# Designing a minibinder against dipeptidase PepE

A tryptophan on one of the target's strands was the landmark of this site, touched by a helix and two strands of the starting 66-residue minibinder. The target was dipeptidase PepE. Every structure and outcome described here was computed rather than measured.

Target: MVGGGNTWHLTRLLHEHKLIEPVRKRVIEDGIPYVGWSAGSNVACPTLKTTNDMPIVDPLKFDTFNFVPFQINAHYTDLTVKGHGGETREMRINEFIVANPDTYVLGLREGCMIWVENGTYTLKGLGEPTCKVFKNGQKTTEYTDLSKLKF

Starting binder: SRPRRILLMVGFTAEQMIEMFREFGLIRPDERIEFRSLRREPDGTRVFVFTIYYPDGTRRRLVIRD

That tryptophan was the target's Trp37. Beside it, the binder's first strand ran between two target strands, hydrogen-bonding to both backbones. Each variant was made from the best design so far, which I'll call the parent.

1. Think of L8A as a predicted downgrade to binding. Leu8, midway along the binder's first strand, had nestled among target Tyr34, Ser41, Ala44, Val68 and Ile72. The alanine variant could not be placed reliably, perhaps because a methyl group left this largely hydrophobic pocket underfilled.

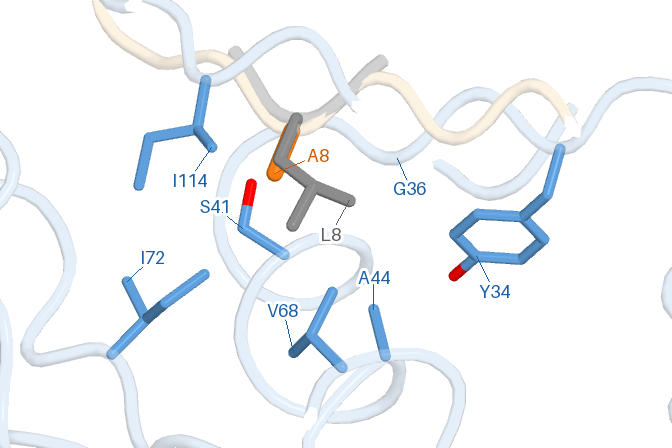
L8A near target Tyr34, Val68 and Ile72, with the old side chain gray, the new one orange and target residues blue. Dashes in these pictures mark polar contacts in a single prediction; only those that persist from model to model count as bonds in the text.

2. After L7V, the binder showed a loss in predicted affinity relative to the parent. Its Leu7 had rested against target Val35, Met113 and Trp115. No trustworthy pose emerged with valine, which suits strands but may have been too short to reach those side chains.

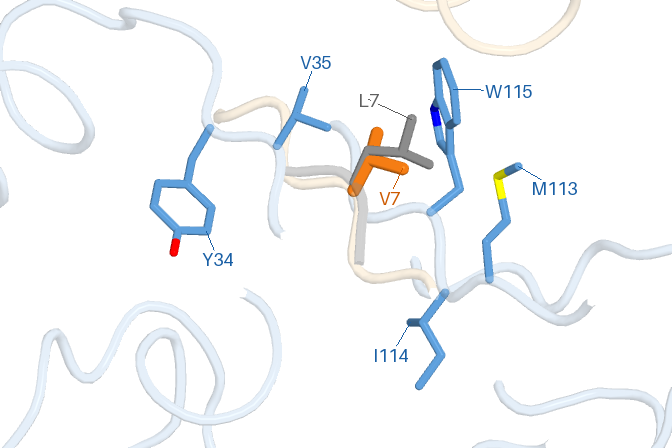
L7V beside target Val35, Met113 and Trp115.

3. The V10A variant's modelled engagement with the target faded. Val10, at the end of the binder's first strand, had touched target Ala74, His75, Leu108 and Glu110. The new pose was uncertain, so lost packing is only a plausible explanation.

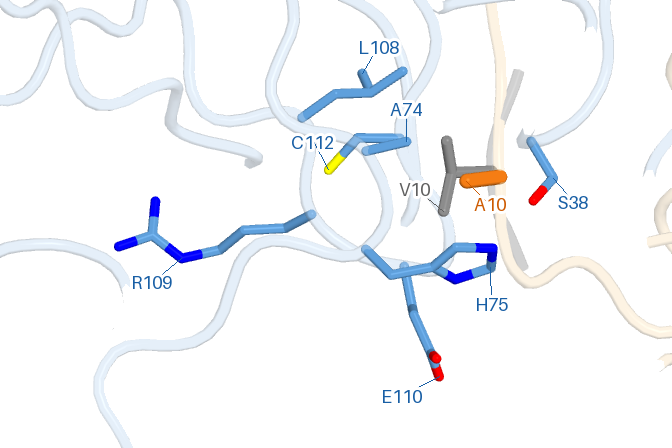
V10A among target Ala74, His75, Leu108 and Glu110.

4. For the binder carrying S1K, predicted association was on par with the parent. Its terminal serine had only grazed target Glu29. Lysine leaned on target Ile28 instead, while binder Arg65 stopped packing against target Gly4. The change was not kept.

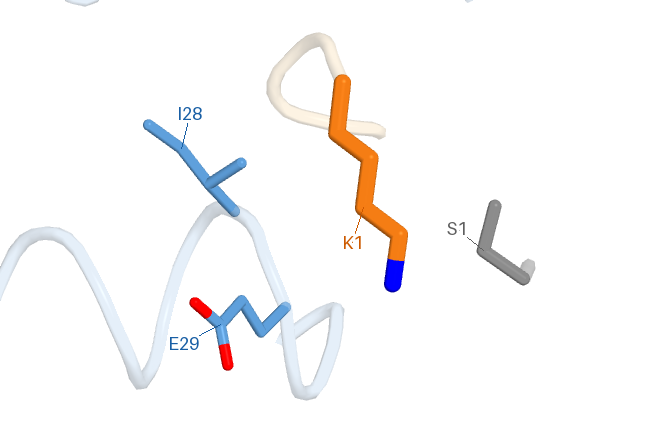
S1K near target Ile28 and Glu29, with the old binder laid onto the new pose.

5. L8H amounted to a downgrade in computed binding. The binder's leucine had filled the pocket lined by target Tyr34, Val68 and Ile72, and histidine gave no dependable pose. A polar, rigid ring was probably a poor substitute in such greasy surroundings.

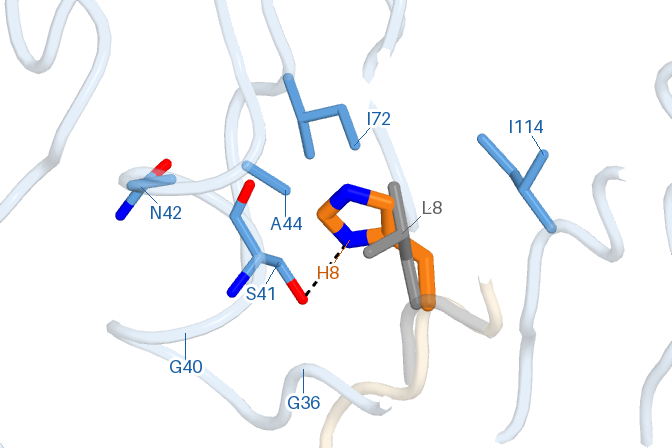
L8H near target Ser41, Ala44 and Ile72.

6. After V10N, the binder gained predicted affinity over the parent. Where valine's side chain had offered only packing, asparagine stayed against target His75 and Leu108 and hydrogen-bonded to the backbones of both and of Arg109. Its amide may have satisfied polar groups that valine could not. This variant became the parent.

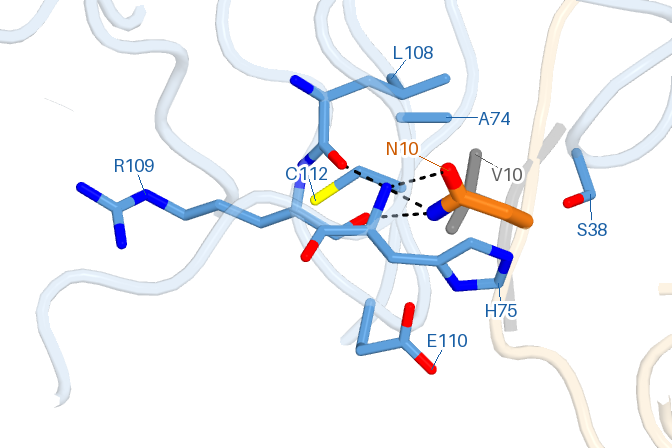
V10N beside target His75, Leu108 and Arg109.

7. The L8W variant's engagement fell sharply in the prediction. Leucine's fit against target Ser41, Ala44 and their neighbours gave way to an unresolved pose. The indole was presumably too large, and with smaller and more polar replacements also losing, the pocket seemed selective for both size and chemistry.

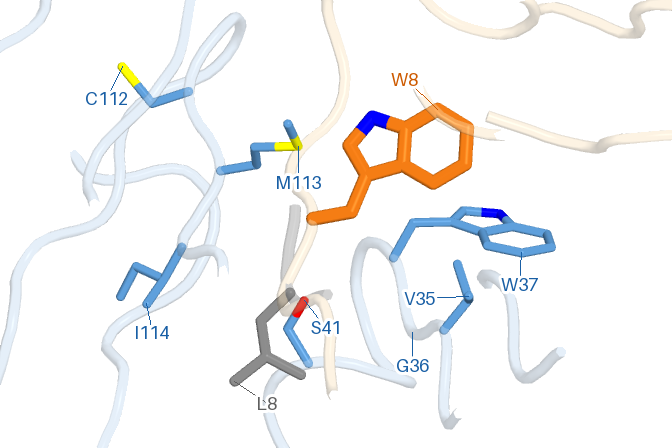
L8W near target Gly36, Ser41 and Ile114.

8. With I6W, modelled association was strongly disfavored relative to the parent. Ile6, early in the binder's first strand, had sat against target Tyr34, Phe67 and Val116. The variant could not be positioned with confidence, and I suspect the bulky ring kept the strand from seating.

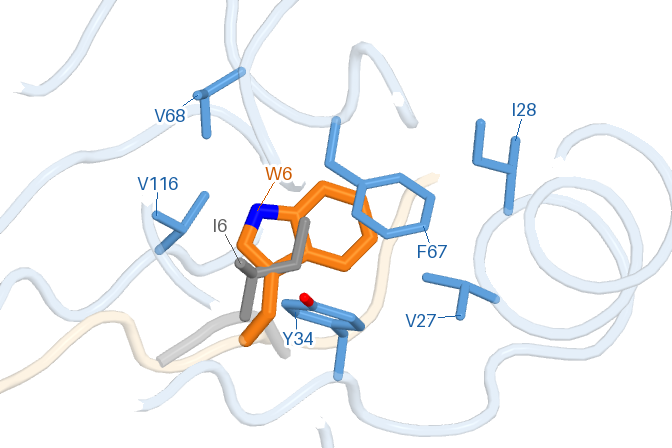
I6W among target Tyr34, Phe67 and Val116.

9. Think of Q16F as a step down in predicted binding. Gln16, on the binder's helix, had touched target Leu126. Phenylalanine kept that contact and added target Met113 and Gly125, while binder Leu26 left target Val35. These contacts did not readily explain the loss.

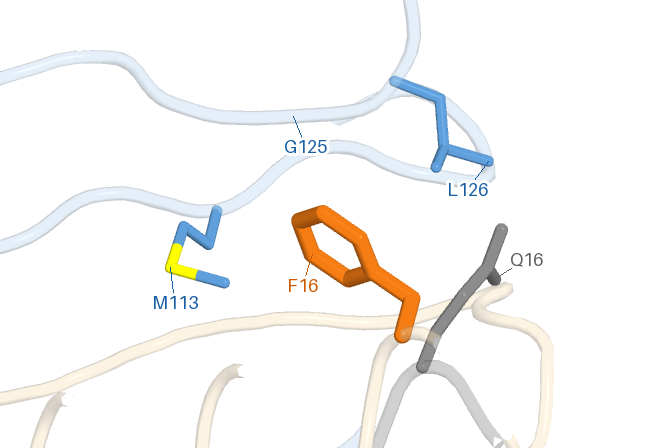
Q16F beside target Met113, Gly125 and Leu126.

10. After M17N, computed affinity rose above the parent's. Methionine on the binder's helix had lain against target Trp37, whereas asparagine hydrogen-bonded to it. Binder Gln16 also gained a hydrogen bond to the backbone of target Gly111. Remember that tryptophan carries a ring NH, for which a small amide is a plausible partner. The change was carried forward alongside V10N.

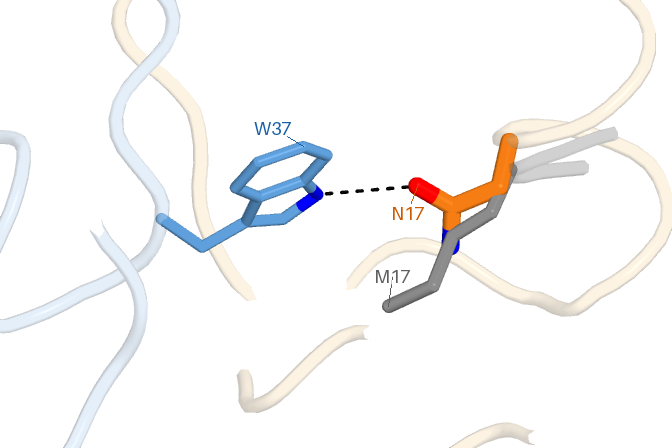
M17N beside target Trp37.

11. The N17F variant's predicted engagement faded badly. Phenylalanine replaced the hydrogen bond to target Trp37 with packing, and binder Met20 and Phe21 both lost touch with that tryptophan. The new ring apparently made its contact at its neighbours' expense.

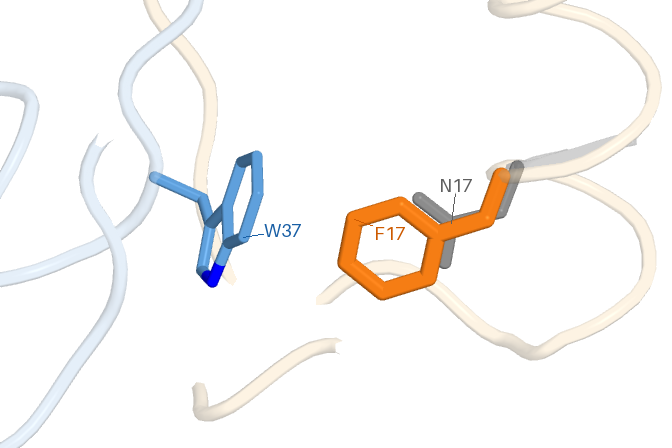
N17F beside target Trp37.

12. For the binder carrying F12A, computed association was heavily disfavored. Phe12, in the loop after the binder's first strand, had covered target Gly111, Cys112 and Met113, while alanine touched only target Glu110. Binder Gly11 and Gln16 lost their hydrogen bonds to target Gly111, and binder Glu23 lost its salt bridge to target Lys124. The ring may therefore have braced both loop and helix.

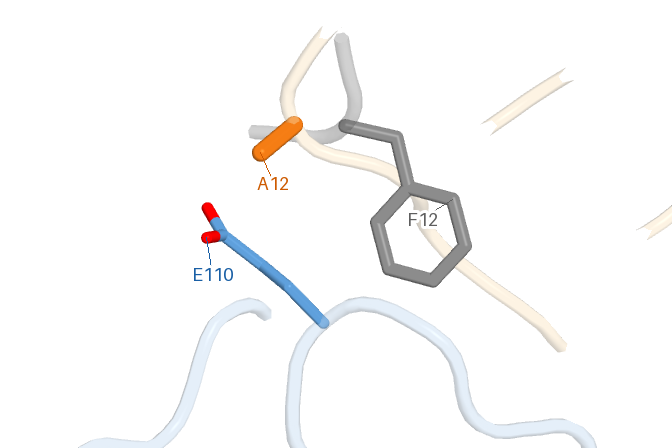
F12A near target Glu110, with the old binder laid onto the new pose.

13. N10V came out as a neutral change for predicted binding. Restoring valine gave up the side-chain hydrogen bonds to target His75, Leu108 and Arg109, but retained packing there and the backbone pairing. The contacts did not explain why asparagine's earlier advantage vanished in a parent carrying M17N, so we shouldn't call those bonds essential. The parent kept Asn10.

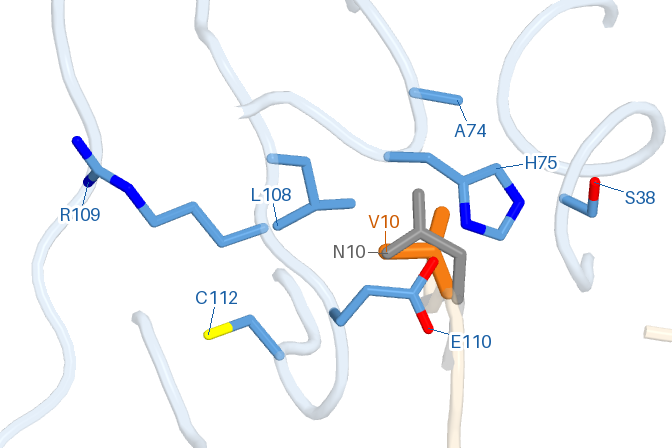
N10V among target Ala74, His75, Leu108 and Arg109.

14. After N10Q, the binder lost modelled affinity relative to the parent. Glutamine's side chain hydrogen-bonded to the same target residues as asparagine's, but the backbone pairing with target Cys112 disappeared, as did binder Gln16's contacts with target Gly111 and Leu126. The extra methylene may have nudged the binder out of position.

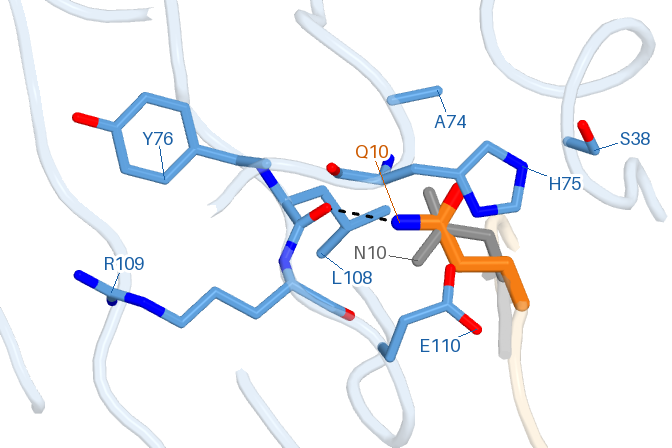
N10Q among target His75, Leu108, Arg109 and Glu110.

15. The N17Y variant's computed engagement dropped steeply. Like phenylalanine, tyrosine lay against target Trp37 without asparagine's hydrogen bond, and binder Met20 and Phe21 again came away from the indole. The repetition suggested that an aromatic ring crowded this spot.

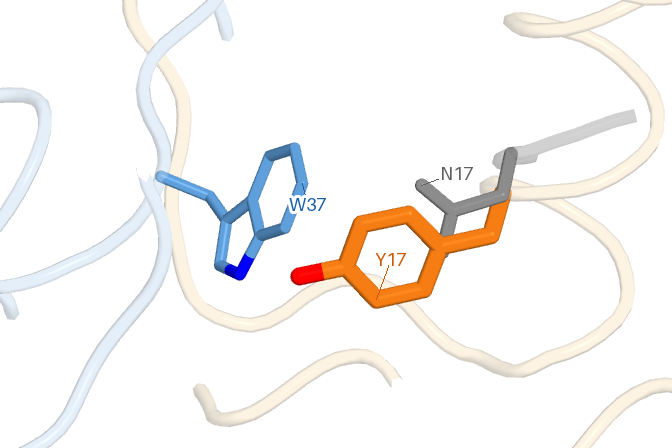
N17Y beside target Trp37.

16. For the binder carrying R5K, predicted association was favored over the parent. At the start of the binder's first strand, lysine kept arginine's backbone pairing with target Tyr34 and its contact with target Glu117, but no longer touched target Pro33. Elsewhere, binder Phe21 gained packing against target Met1, and binder Arg65 against target Gly4. The local contacts offered no clear reason for the gain. The change was kept.

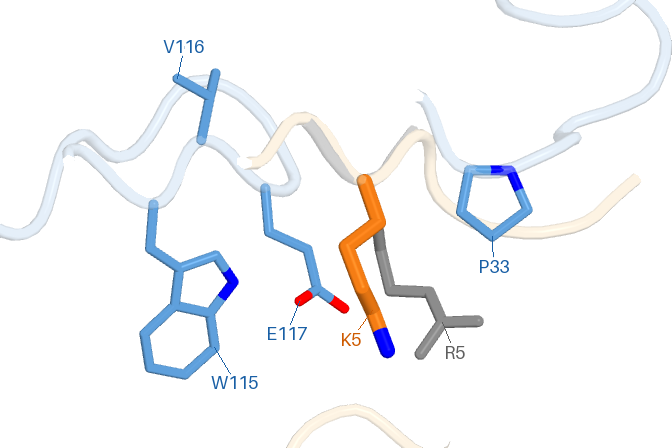
R5K near target Pro33 and Glu117.

The best design overall combined R5K, V10N and M17N. It was predicted to bind far better than the starting binder, and its interface was modelled with confidence.

Final binder: SRPRKILLMNGFTAEQNIEMFREFGLIRPDERIEFRSLRREPDGTRVFVFTIYYPDGTRRRLVIRD

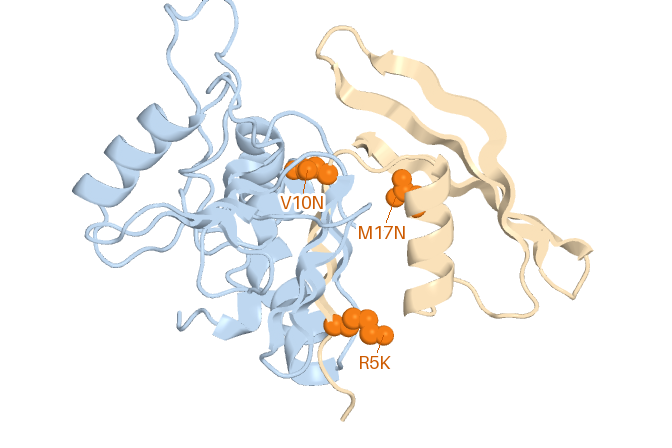
The final complex, with the target pale blue, the binder pale orange and the side chains changed by R5K, V10N and M17N as orange spheres.

So what did this target want? The predictions favored a binder strand paired with the target's backbone on both sides, carrying medium-sized aliphatic side chains at Ile6, Leu7 and Leu8, followed by a loop with an aromatic Phe12. They favored a small amide at binder position 17, hydrogen-bonded to target Trp37 and leaving room for binder Met20 and Phe21. In the binder's strand, position 10 suited asparagine, although valine matched it in a later parent, and position 5 did better with lysine than arginine.

The predictions argued against shrinking binder residues 7, 8 or 12, against alanine or glutamine at 10, and against histidine at 8 or phenylalanine at 16. The heaviest predicted penalties came from removing the binder's Phe12 ring and from adding rings where space appeared tight: tryptophan at 6 or 8, and phenylalanine or tyrosine at 17.